# Fitting a helical minibinder to a DUF4375 protein

The target was a DUF4375 domain-containing protein from Saezia sanguinis, possibly a single domain of the full protein.

Target sequence: MAERSSLYARITVCANQYPQMMSSPVTTGNDFDDWQRWFDSKDLTGDGLVPAAYLSVYEGMPLQQVVQWLCEPSGGNGRAVYDAHTGIWQLGVAQLTSIYSEMIPFLAVLRGCARFSQPDAGDFIAMYPYTGMDCDACIGIKDKQSRFFTELSTAQRQEADDFFISPLWASSVL

The starting design was a minibinder of 79 residues: SDEEEEELEELEEMVKEILEEADDREIEVYQRKARAGKGSDDSEELEAELEIVQMMIVILLRLLILIRQARWEVRRARQ

Predicted complex (target, then binder):
Amino acid sequence: MAERSSLYARITVCANQYPQMMSSPVTTGNDFDDWQRWFDSKDLTGDGLVPAAYLSVYEGMPLQQVVQWLCEPSGGNGRAVYDAHTGIWQLGVAQLTSIYSEMIPFLAVLRGCARFSQPDAGDFIAMYPYTGMDCDACIGIKDKQSRFFTELSTAQRQEADDFFISPLWASSVL
Amino acid sequence: SDEEEEELEELEEMVKEILEEADDREIEVYQRKARAGKGSDDSEELEAELEIVQMMIVILLRLLILIRQARWEVRRARQ
Repeated sequence: MAERSSLYARITVCANQYPQMMSSPVTTGNDFDDWQRWFDSKDLTGDGLVPAAYLSVYEGMPLQQVVQWLCEPSGGNGRAVYDAHTGIWQLGVAQLTSIYSEMIPFLAVLRGCARFSQPDAGDFIAMYPYTGMDCDACIGIKDKQSRFFTELSTAQRQEADDFFISPLWASSVL
Repeated sequence: SDEEEEELEELEEMVKEILEEADDREIEVYQRKARAGKGSDDSEELEAELEIVQMMIVILLRLLILIRQARWEVRRARQ
């Protein structure tokens, strides 16, 4: 049985910008130019094109509304944590989906958050199965931009795993 | 009410099941398109089917947004 992949994001946002990020409308994912290269690398559909409509599903919604739905117990049952002292915002949704048509819209939402990020904070977004060696999607954030890359570093994977393995989530993940 | 939330939950699960079927159909159409060969008459028909399936997926994803917002509003009214 194919495992549903988990979504993890760490985005560092100054405390004075955090409310603005959460209230800002989700932007289109169509402005990023590496979606097709990433999609081709997964080889799930042969030579298919990434549907532009998947990149804009949640466009216009306040980010907080999307995050709230991801964290609702009857929805994604995820967790979002913001530490105003460090500026680190973390979002984790365990076993969210195994389907790229559902992954792409949420990845597009989070890629847009790069515009609020502090430079050189090592921020990233990942979708990955708990037991798999591969990563469905690995996205680095630097200089308010996001770009796909091939695999998480050991430190990035450990950070994400630690967020999911906390005492609050240990029984629900496994 | 609790009854309203349960009805919305059931509707959401139904839409999720239909979405899963649509996603499976999308993969099937891609695979059939690849087997048919580029530029064939069958490939053109499968491309049209692919566009329809992908539009269904977008509609279902948007419908899930509306259902989840309604569930949120019901739960907020209870608190």

The site on the target included helical residues such as Y54, V57, Y58, W69 and E72, a loop carrying L44 and T45, and the stretch from L96 to F106. The binder faced it with two helices, and all changes below were made to the binder. Every structure and every effect on binding reported here was computed, not measured.

## 1. E20Y and I65L

With E20Y and I65L, predicted binding came out about equal to that of the starting design. On the binder's first helix, position 20 went from grazing target I99 to grazing target E102. On the second, leucine 65 kept isoleucine's contacts with target Y58 and M61 but lost V57. The starting sequence remained the working design.

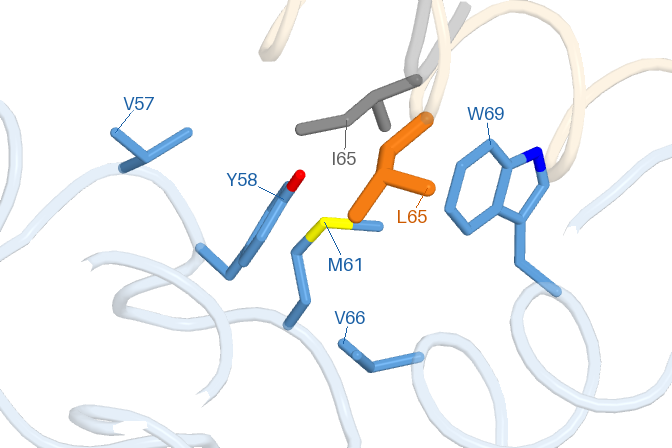
I65L is shown near target V57, Y58 and M61, with the old side chain gray, the new one orange and target residues blue. These views use one predicted model apiece and draw its polar contacts as dashes; some don't hold up in repeat predictions, and the text doesn't count them.

## 2. Y30R and I65W

The modelled interaction between the target and the Y30R, I65W variant was essentially unaffected. Arginine 30 kept tyrosine's packing on target T45 and G48, reached F39, and hydrogen-bonded to the backbone of D47 and L49. Tryptophan 65 left target V57 but spread onto Q65, V66 and W69. These extra contacts brought no net gain, and neither change was kept.

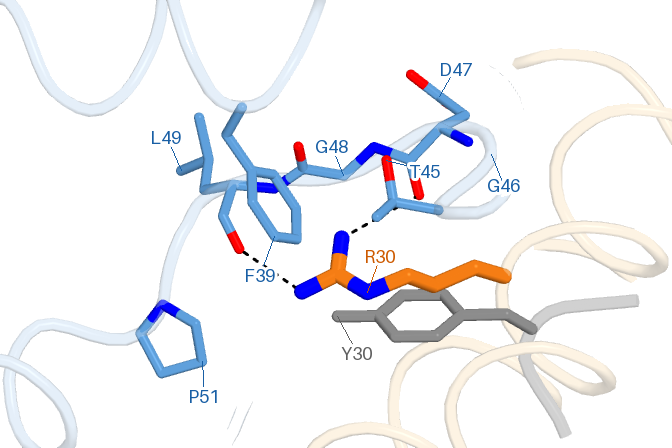
Y30R is shown with target F39, T45, D47, G48 and L49.

## 3. E20S and I57Q

For E20S with I57Q, the prediction was that binding went down. Binder E20 had only brushed target I99, whereas binder I57 had rested on target Y54. A polar glutamine might suit that ring less well, but the variant could not be placed reliably, so the cause remained uncertain. Both changes were dropped.

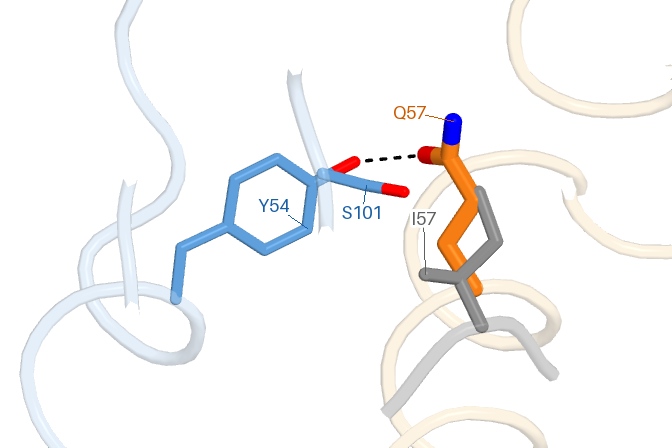
I57Q is shown beside target Y54 and S101.

## 4. Q54R and L61M

The changes Q54R and L61M produced a decline in predicted binding. Binder Q54 had lain at the fringe of target P51 and Y54, and binder L61 had packed against target V57. Both replacements were longer and more flexible, but no trustworthy arrangement emerged to show what they did. The working design stood.

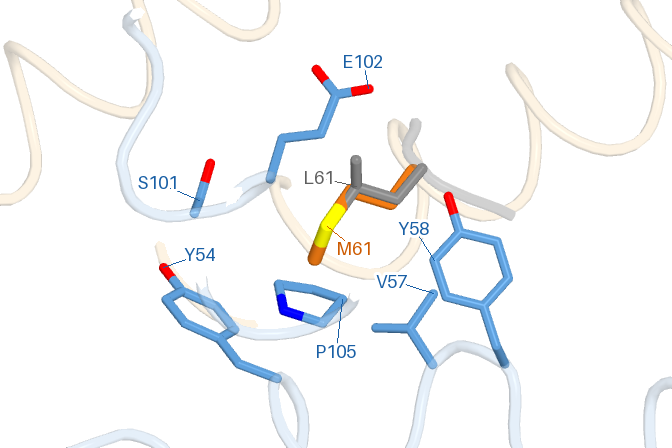
L61M is shown among target Y54, V57, Y58 and S101.

## 5. L19F and L61F

In terms of predicted binding, L19F with L61F was a large step backward. The binder's two leucines had touched target E102 and V57, respectively. A rigid aromatic ring needs more room than leucine, so crowding was plausible, although the model was too uncertain to show it. The pair was rejected.

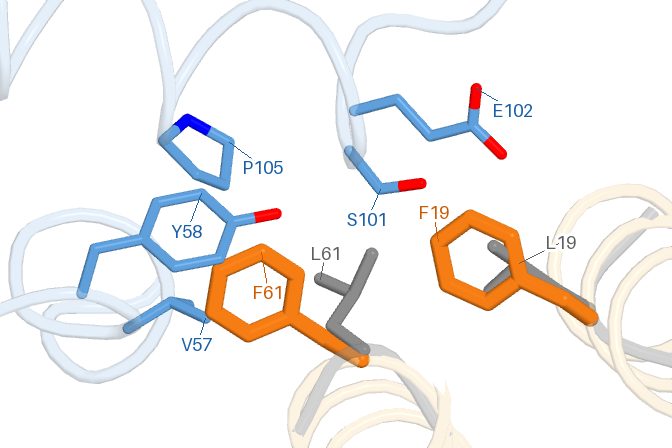
L61F and L19F are shown on the earlier design's pose, with target V57, Y58, S101, E102 and P105.

## 6. L19F and Q54D

The binder with L19F and Q54D was expected to bind less avidly than the working design, and was set aside. Phenylalanine 19 added target I99 to the existing E102 contact, while aspartate 54 packed on target P51 and hydrogen-bonded to Y54. Elsewhere, binder Y30 lost target T45, and binder Q69 and R71 lost hydrogen bonds. Those distant losses may have outweighed the local gains.

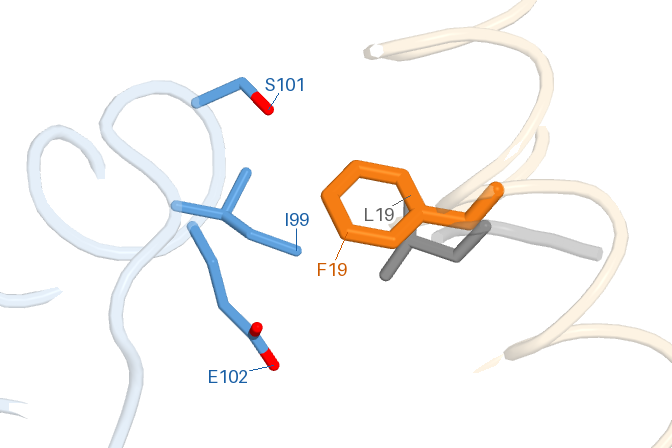
L19F is shown beside target I99, S101 and E102.

## 7. Q54R and I57V

With Q54R and I57V, predicted binding came out weaker, and neither was kept. Valine shortened the binder side chain that had leaned on target Y54, while arginine added bulk and charge near target P51. As in trial 4, which shared Q54R, the binder's position was unresolved. That cast suspicion on the arginine without isolating it.

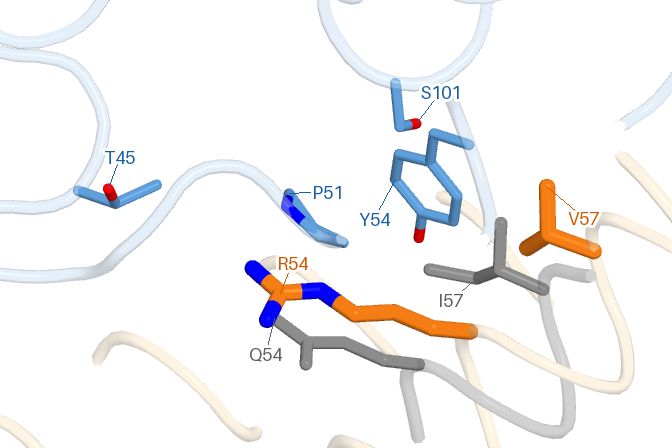
Q54R and I57V are shown with target T45, P51, Y54 and S101.

## 8. L61Y and R71N

The modelled interaction between the target and the L61Y, R71N variant suffered badly. Tyrosine put a large ring where binder L61 had met target V57, and asparagine was probably too short to keep binder R71's hydrogen bond to target S74. No dependable model was available to test either idea, and the working design stayed unchanged.

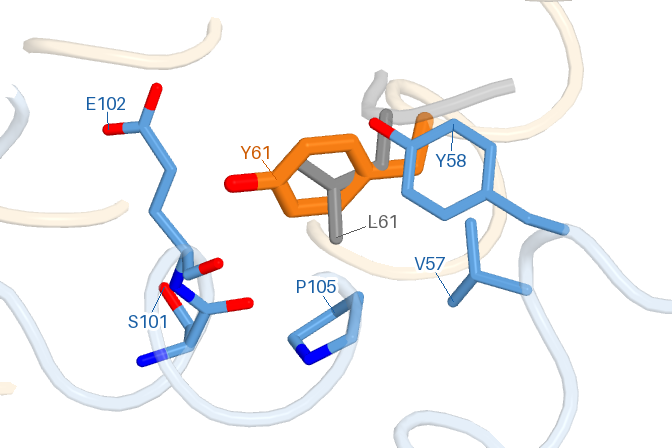
L61Y is shown among target V57, Y58, S101, E102 and P105.

## 9. E20L and W72L

For E20L with W72L, the prediction was that binding went up. Leucine 20 packed against target I99, which glutamate had only skimmed, giving that hydrophobic residue a matching partner. Leucine 72 kept tryptophan's contact with target Q68 and added W69 and E72, suggesting that the smaller side chain nestled closer. Binder R68 also gained a salt bridge to target E102. Credit could not be divided, and both changes entered the working design.

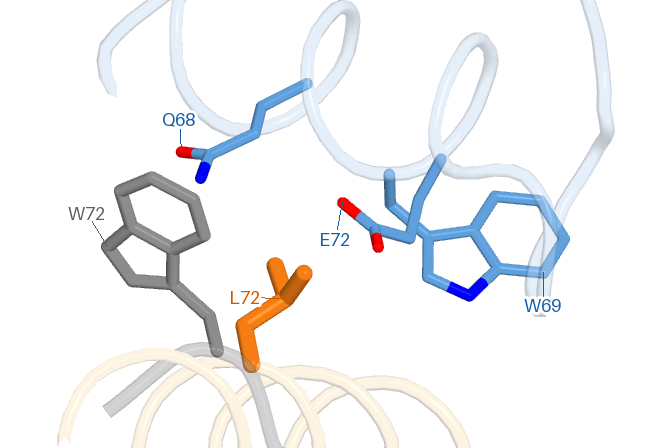
W72L is shown against target Q68, W69 and E72.

## 10. D23E and I27F

The changes D23E and I27F produced a large improvement in predicted binding. Aspartate 23 had packed on target I99. Glutamate, one carbon longer, also reached Y100 and hydrogen-bonded to the backbone of Y100 and S101 and to the S101 side chain. Backbone NH groups and hydroxyls are natural partners for a carboxylate.

One helical turn along, isoleucine 27 had scarcely reached target L44, whereas phenylalanine covered L44, T45 and Y100. Extra reach plausibly helped at both positions, and both changes were carried forward.

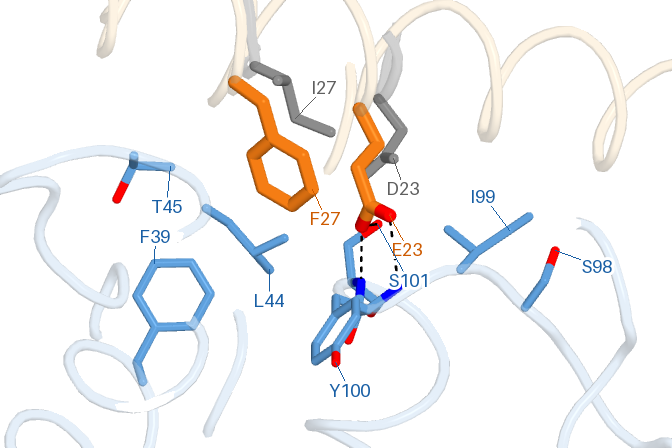
D23E and I27F are shown with target L44, T45, I99, Y100 and S101.

## 11. E13K and E23S

In terms of predicted binding, E13K with E23S was a step backward. Binder E13 had been marginally near target R4, and lysine found no lasting partner. Serine 23 still touched target I99 but lost glutamate's hydrogen bonds, and binder F27 came away from target T45 and Y100. The short serine seemed the likelier cause, and the working design was retained.

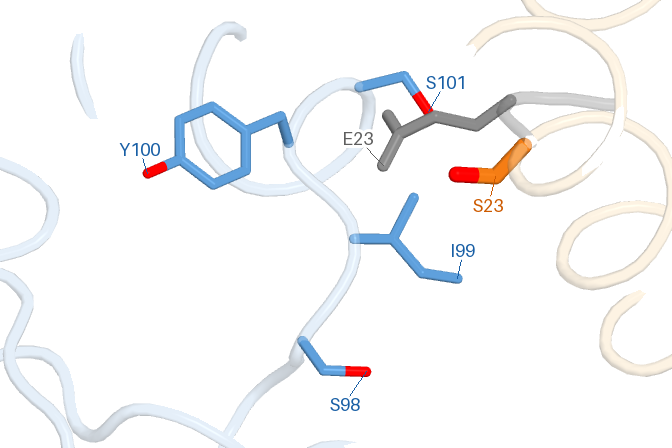
E23S is shown beside target S98, I99, Y100 and S101.

## 12. L19N and Q31K

The binder with L19N and Q31K was expected to bind far less avidly than the working design. Leucine 19 had by now settled on target I99, but asparagine merely brushed target E102. Lysine 31 lost glutamine's hydrogen bond to the backbone of target L44. The binder shifted and its E23 parted from target Y100, suggesting that one or both original residues had steadied the first helix. Neither change was adopted.

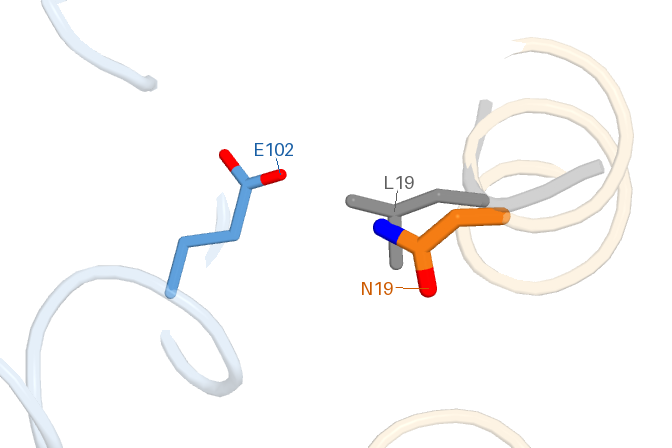
L19N is shown near target E102, with the old binder laid onto the new pose.

## 13. R75F

With R75F alone, predicted binding came out stronger, and the change joined the working design. Arginine 75, near the end of the second helix, had formed a salt bridge with target E72 and a hydrogen bond to S74. Phenylalanine gave up both and lay against E72 and P73, while binder Q69 gained hydrogen bonds to target Q65 and W69. Aromatic rings pack well on proline, and this may have been worth more than a salt bridge competing with water.

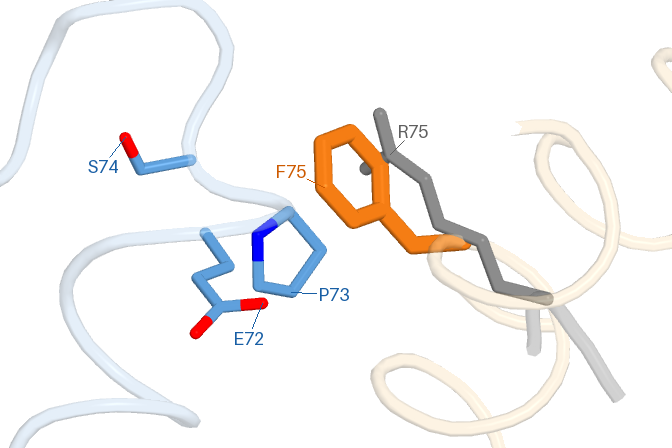
R75F is shown with target E72, P73 and S74.

## 14. E23L

The modelled interaction between the target and the E23L variant suffered severely, so E23 stayed. Leucine touched target I99 and E102 but could not reproduce glutamate's hydrogen bonds to Y100 and S101. The binder moved, and its E13 and K16 lost their links to target R4 and L96. This lone change isolated the importance of E23. Since aspartate and serine had also appeared in poorer variants, the position seemed to need both length and a polar tip.

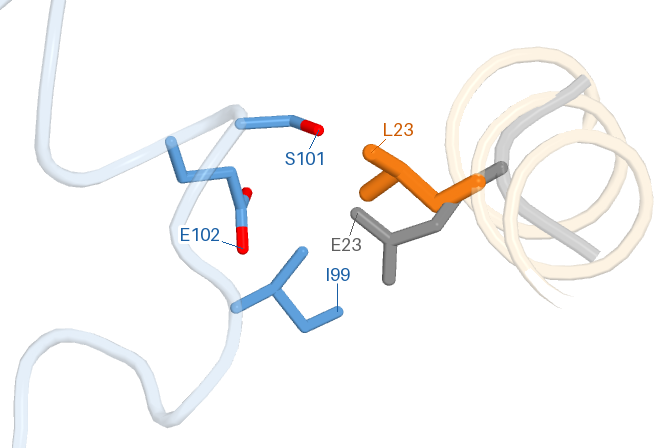
E23L is shown near target I99, S101 and E102, with the old binder laid onto the new pose.

## 15. E13G and Q54L

For E13G with Q54L, the prediction was that binding stayed roughly flat. Glycine removed the salt bridge that binder E13 had by then formed with target R4. Leucine 54 only skirted target P51 and Y54, where glutamine had packed on P51. Neither original contact therefore appeared essential, although binder F27 regained target Y100 and may have offset a loss. The working design was unchanged.

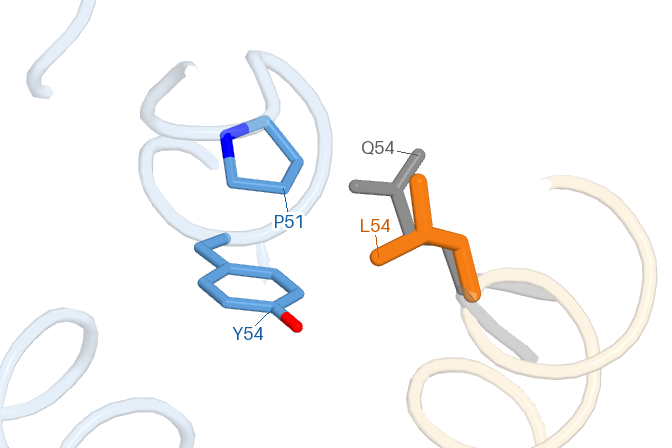
Q54L is shown beside target P51 and Y54.

## 16. L61F and R68Y

The changes L61F and R68Y produced a steep decline in predicted binding and were discarded. Phenylalanine 61 kept leucine's contacts with target V57 and S101 and added Y58, E102 and P105, but the binder shifted. Tyrosine 68 turned toward target Q68 and E72, giving up arginine's salt bridge to E102, hydrogen bond to Y58 and packing on F106. Crowding at binder position 61 and the lost charge at 68 could each have contributed.

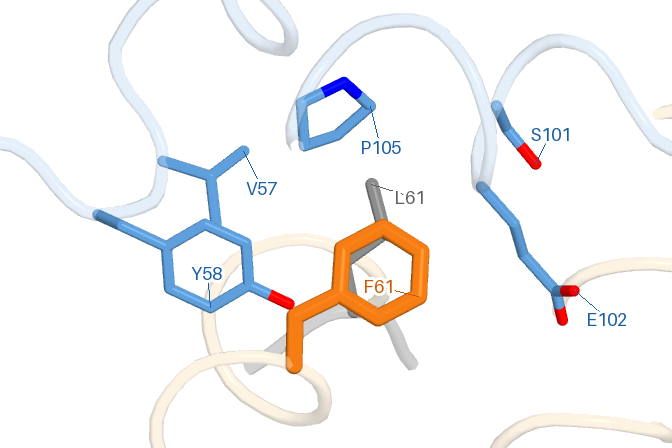
L61F is shown among target V57, Y58, S101, E102 and P105.

## 17. E13R and L61S

In terms of predicted binding, E13R with L61S was a large step backward and was not kept. Arginine 13 lost the salt bridge to target R4. Serine 61 abandoned target V57 and S101 for a hydrogen bond to Y54, and the displaced binder lost E23's contacts with target I99 and the Y100 backbone. Since position 13 had tolerated glycine, the missing leucine was the stronger suspect, though repulsion from target R4 remained possible.

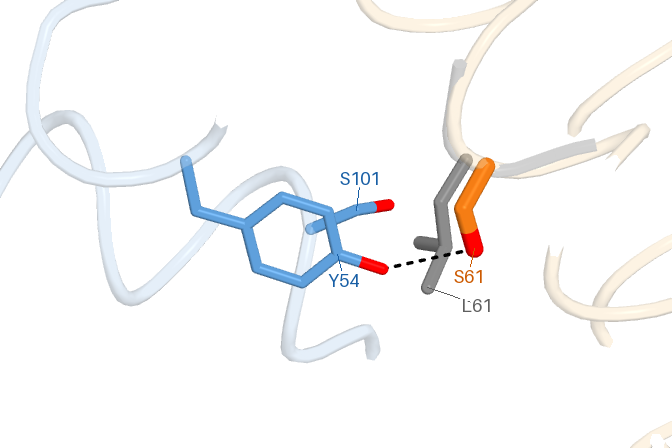
L61S is shown near target Y54 and S101, with the old binder laid onto the new pose.

## The resulting design

The best design was the one reached in trial 13, carrying E20L, D23E, I27F, W72L and R75F. It was predicted to bind far better than the start, with a confidently modelled interface.

Final sequence: SDEEEEELEELEEMVKEILLEAEDREFEVYQRKARAGKGSDDSEELEAELEIVQMMIVILLRLLILIRQARLEVFRARQ

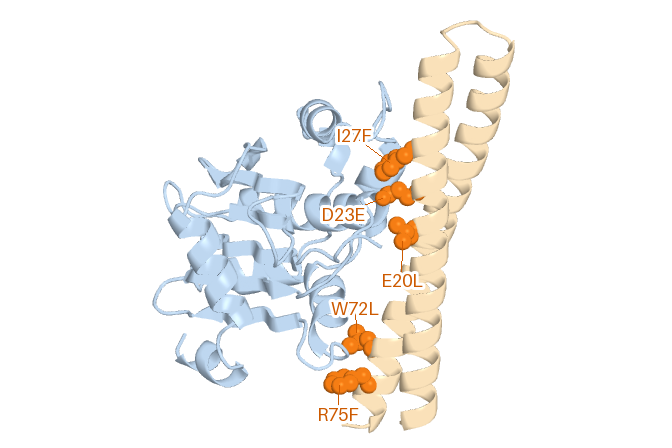
The whole final complex is shown with the target pale blue, the binder pale orange and side chains differing from the start as orange spheres.

## What this target wants

On the binder's first helix, the predictions favored glutamate at 23, long enough to hydrogen-bond to target Y100 and S101. Around it they favored leucines at 19 and 20 against target I99, phenylalanine at 27 against target F39, L44 and T45, and glutamine at 31 on the L44 backbone.

On the second helix, they favored isoleucine at 57 against target Y54, leucine at 61 against target V57, and arginine at 68 paired with target E102. Farther along, they favored leucine at 72 beside target W69 and phenylalanine at 75 on target P73. Only positions 23 and 75 were tested singly, so the other preferences were less certain.

The predictions argued against short or purely hydrophobic side chains at binder position 23, and against replacing binder L61, since every variant that did so fared worse. Charged replacements at binder position 54 also accompanied declines, whereas positions 30 and 65 appeared tolerant. Added contacts alone did not ensure stronger predicted binding, particularly when they came with a shift that undid existing ones.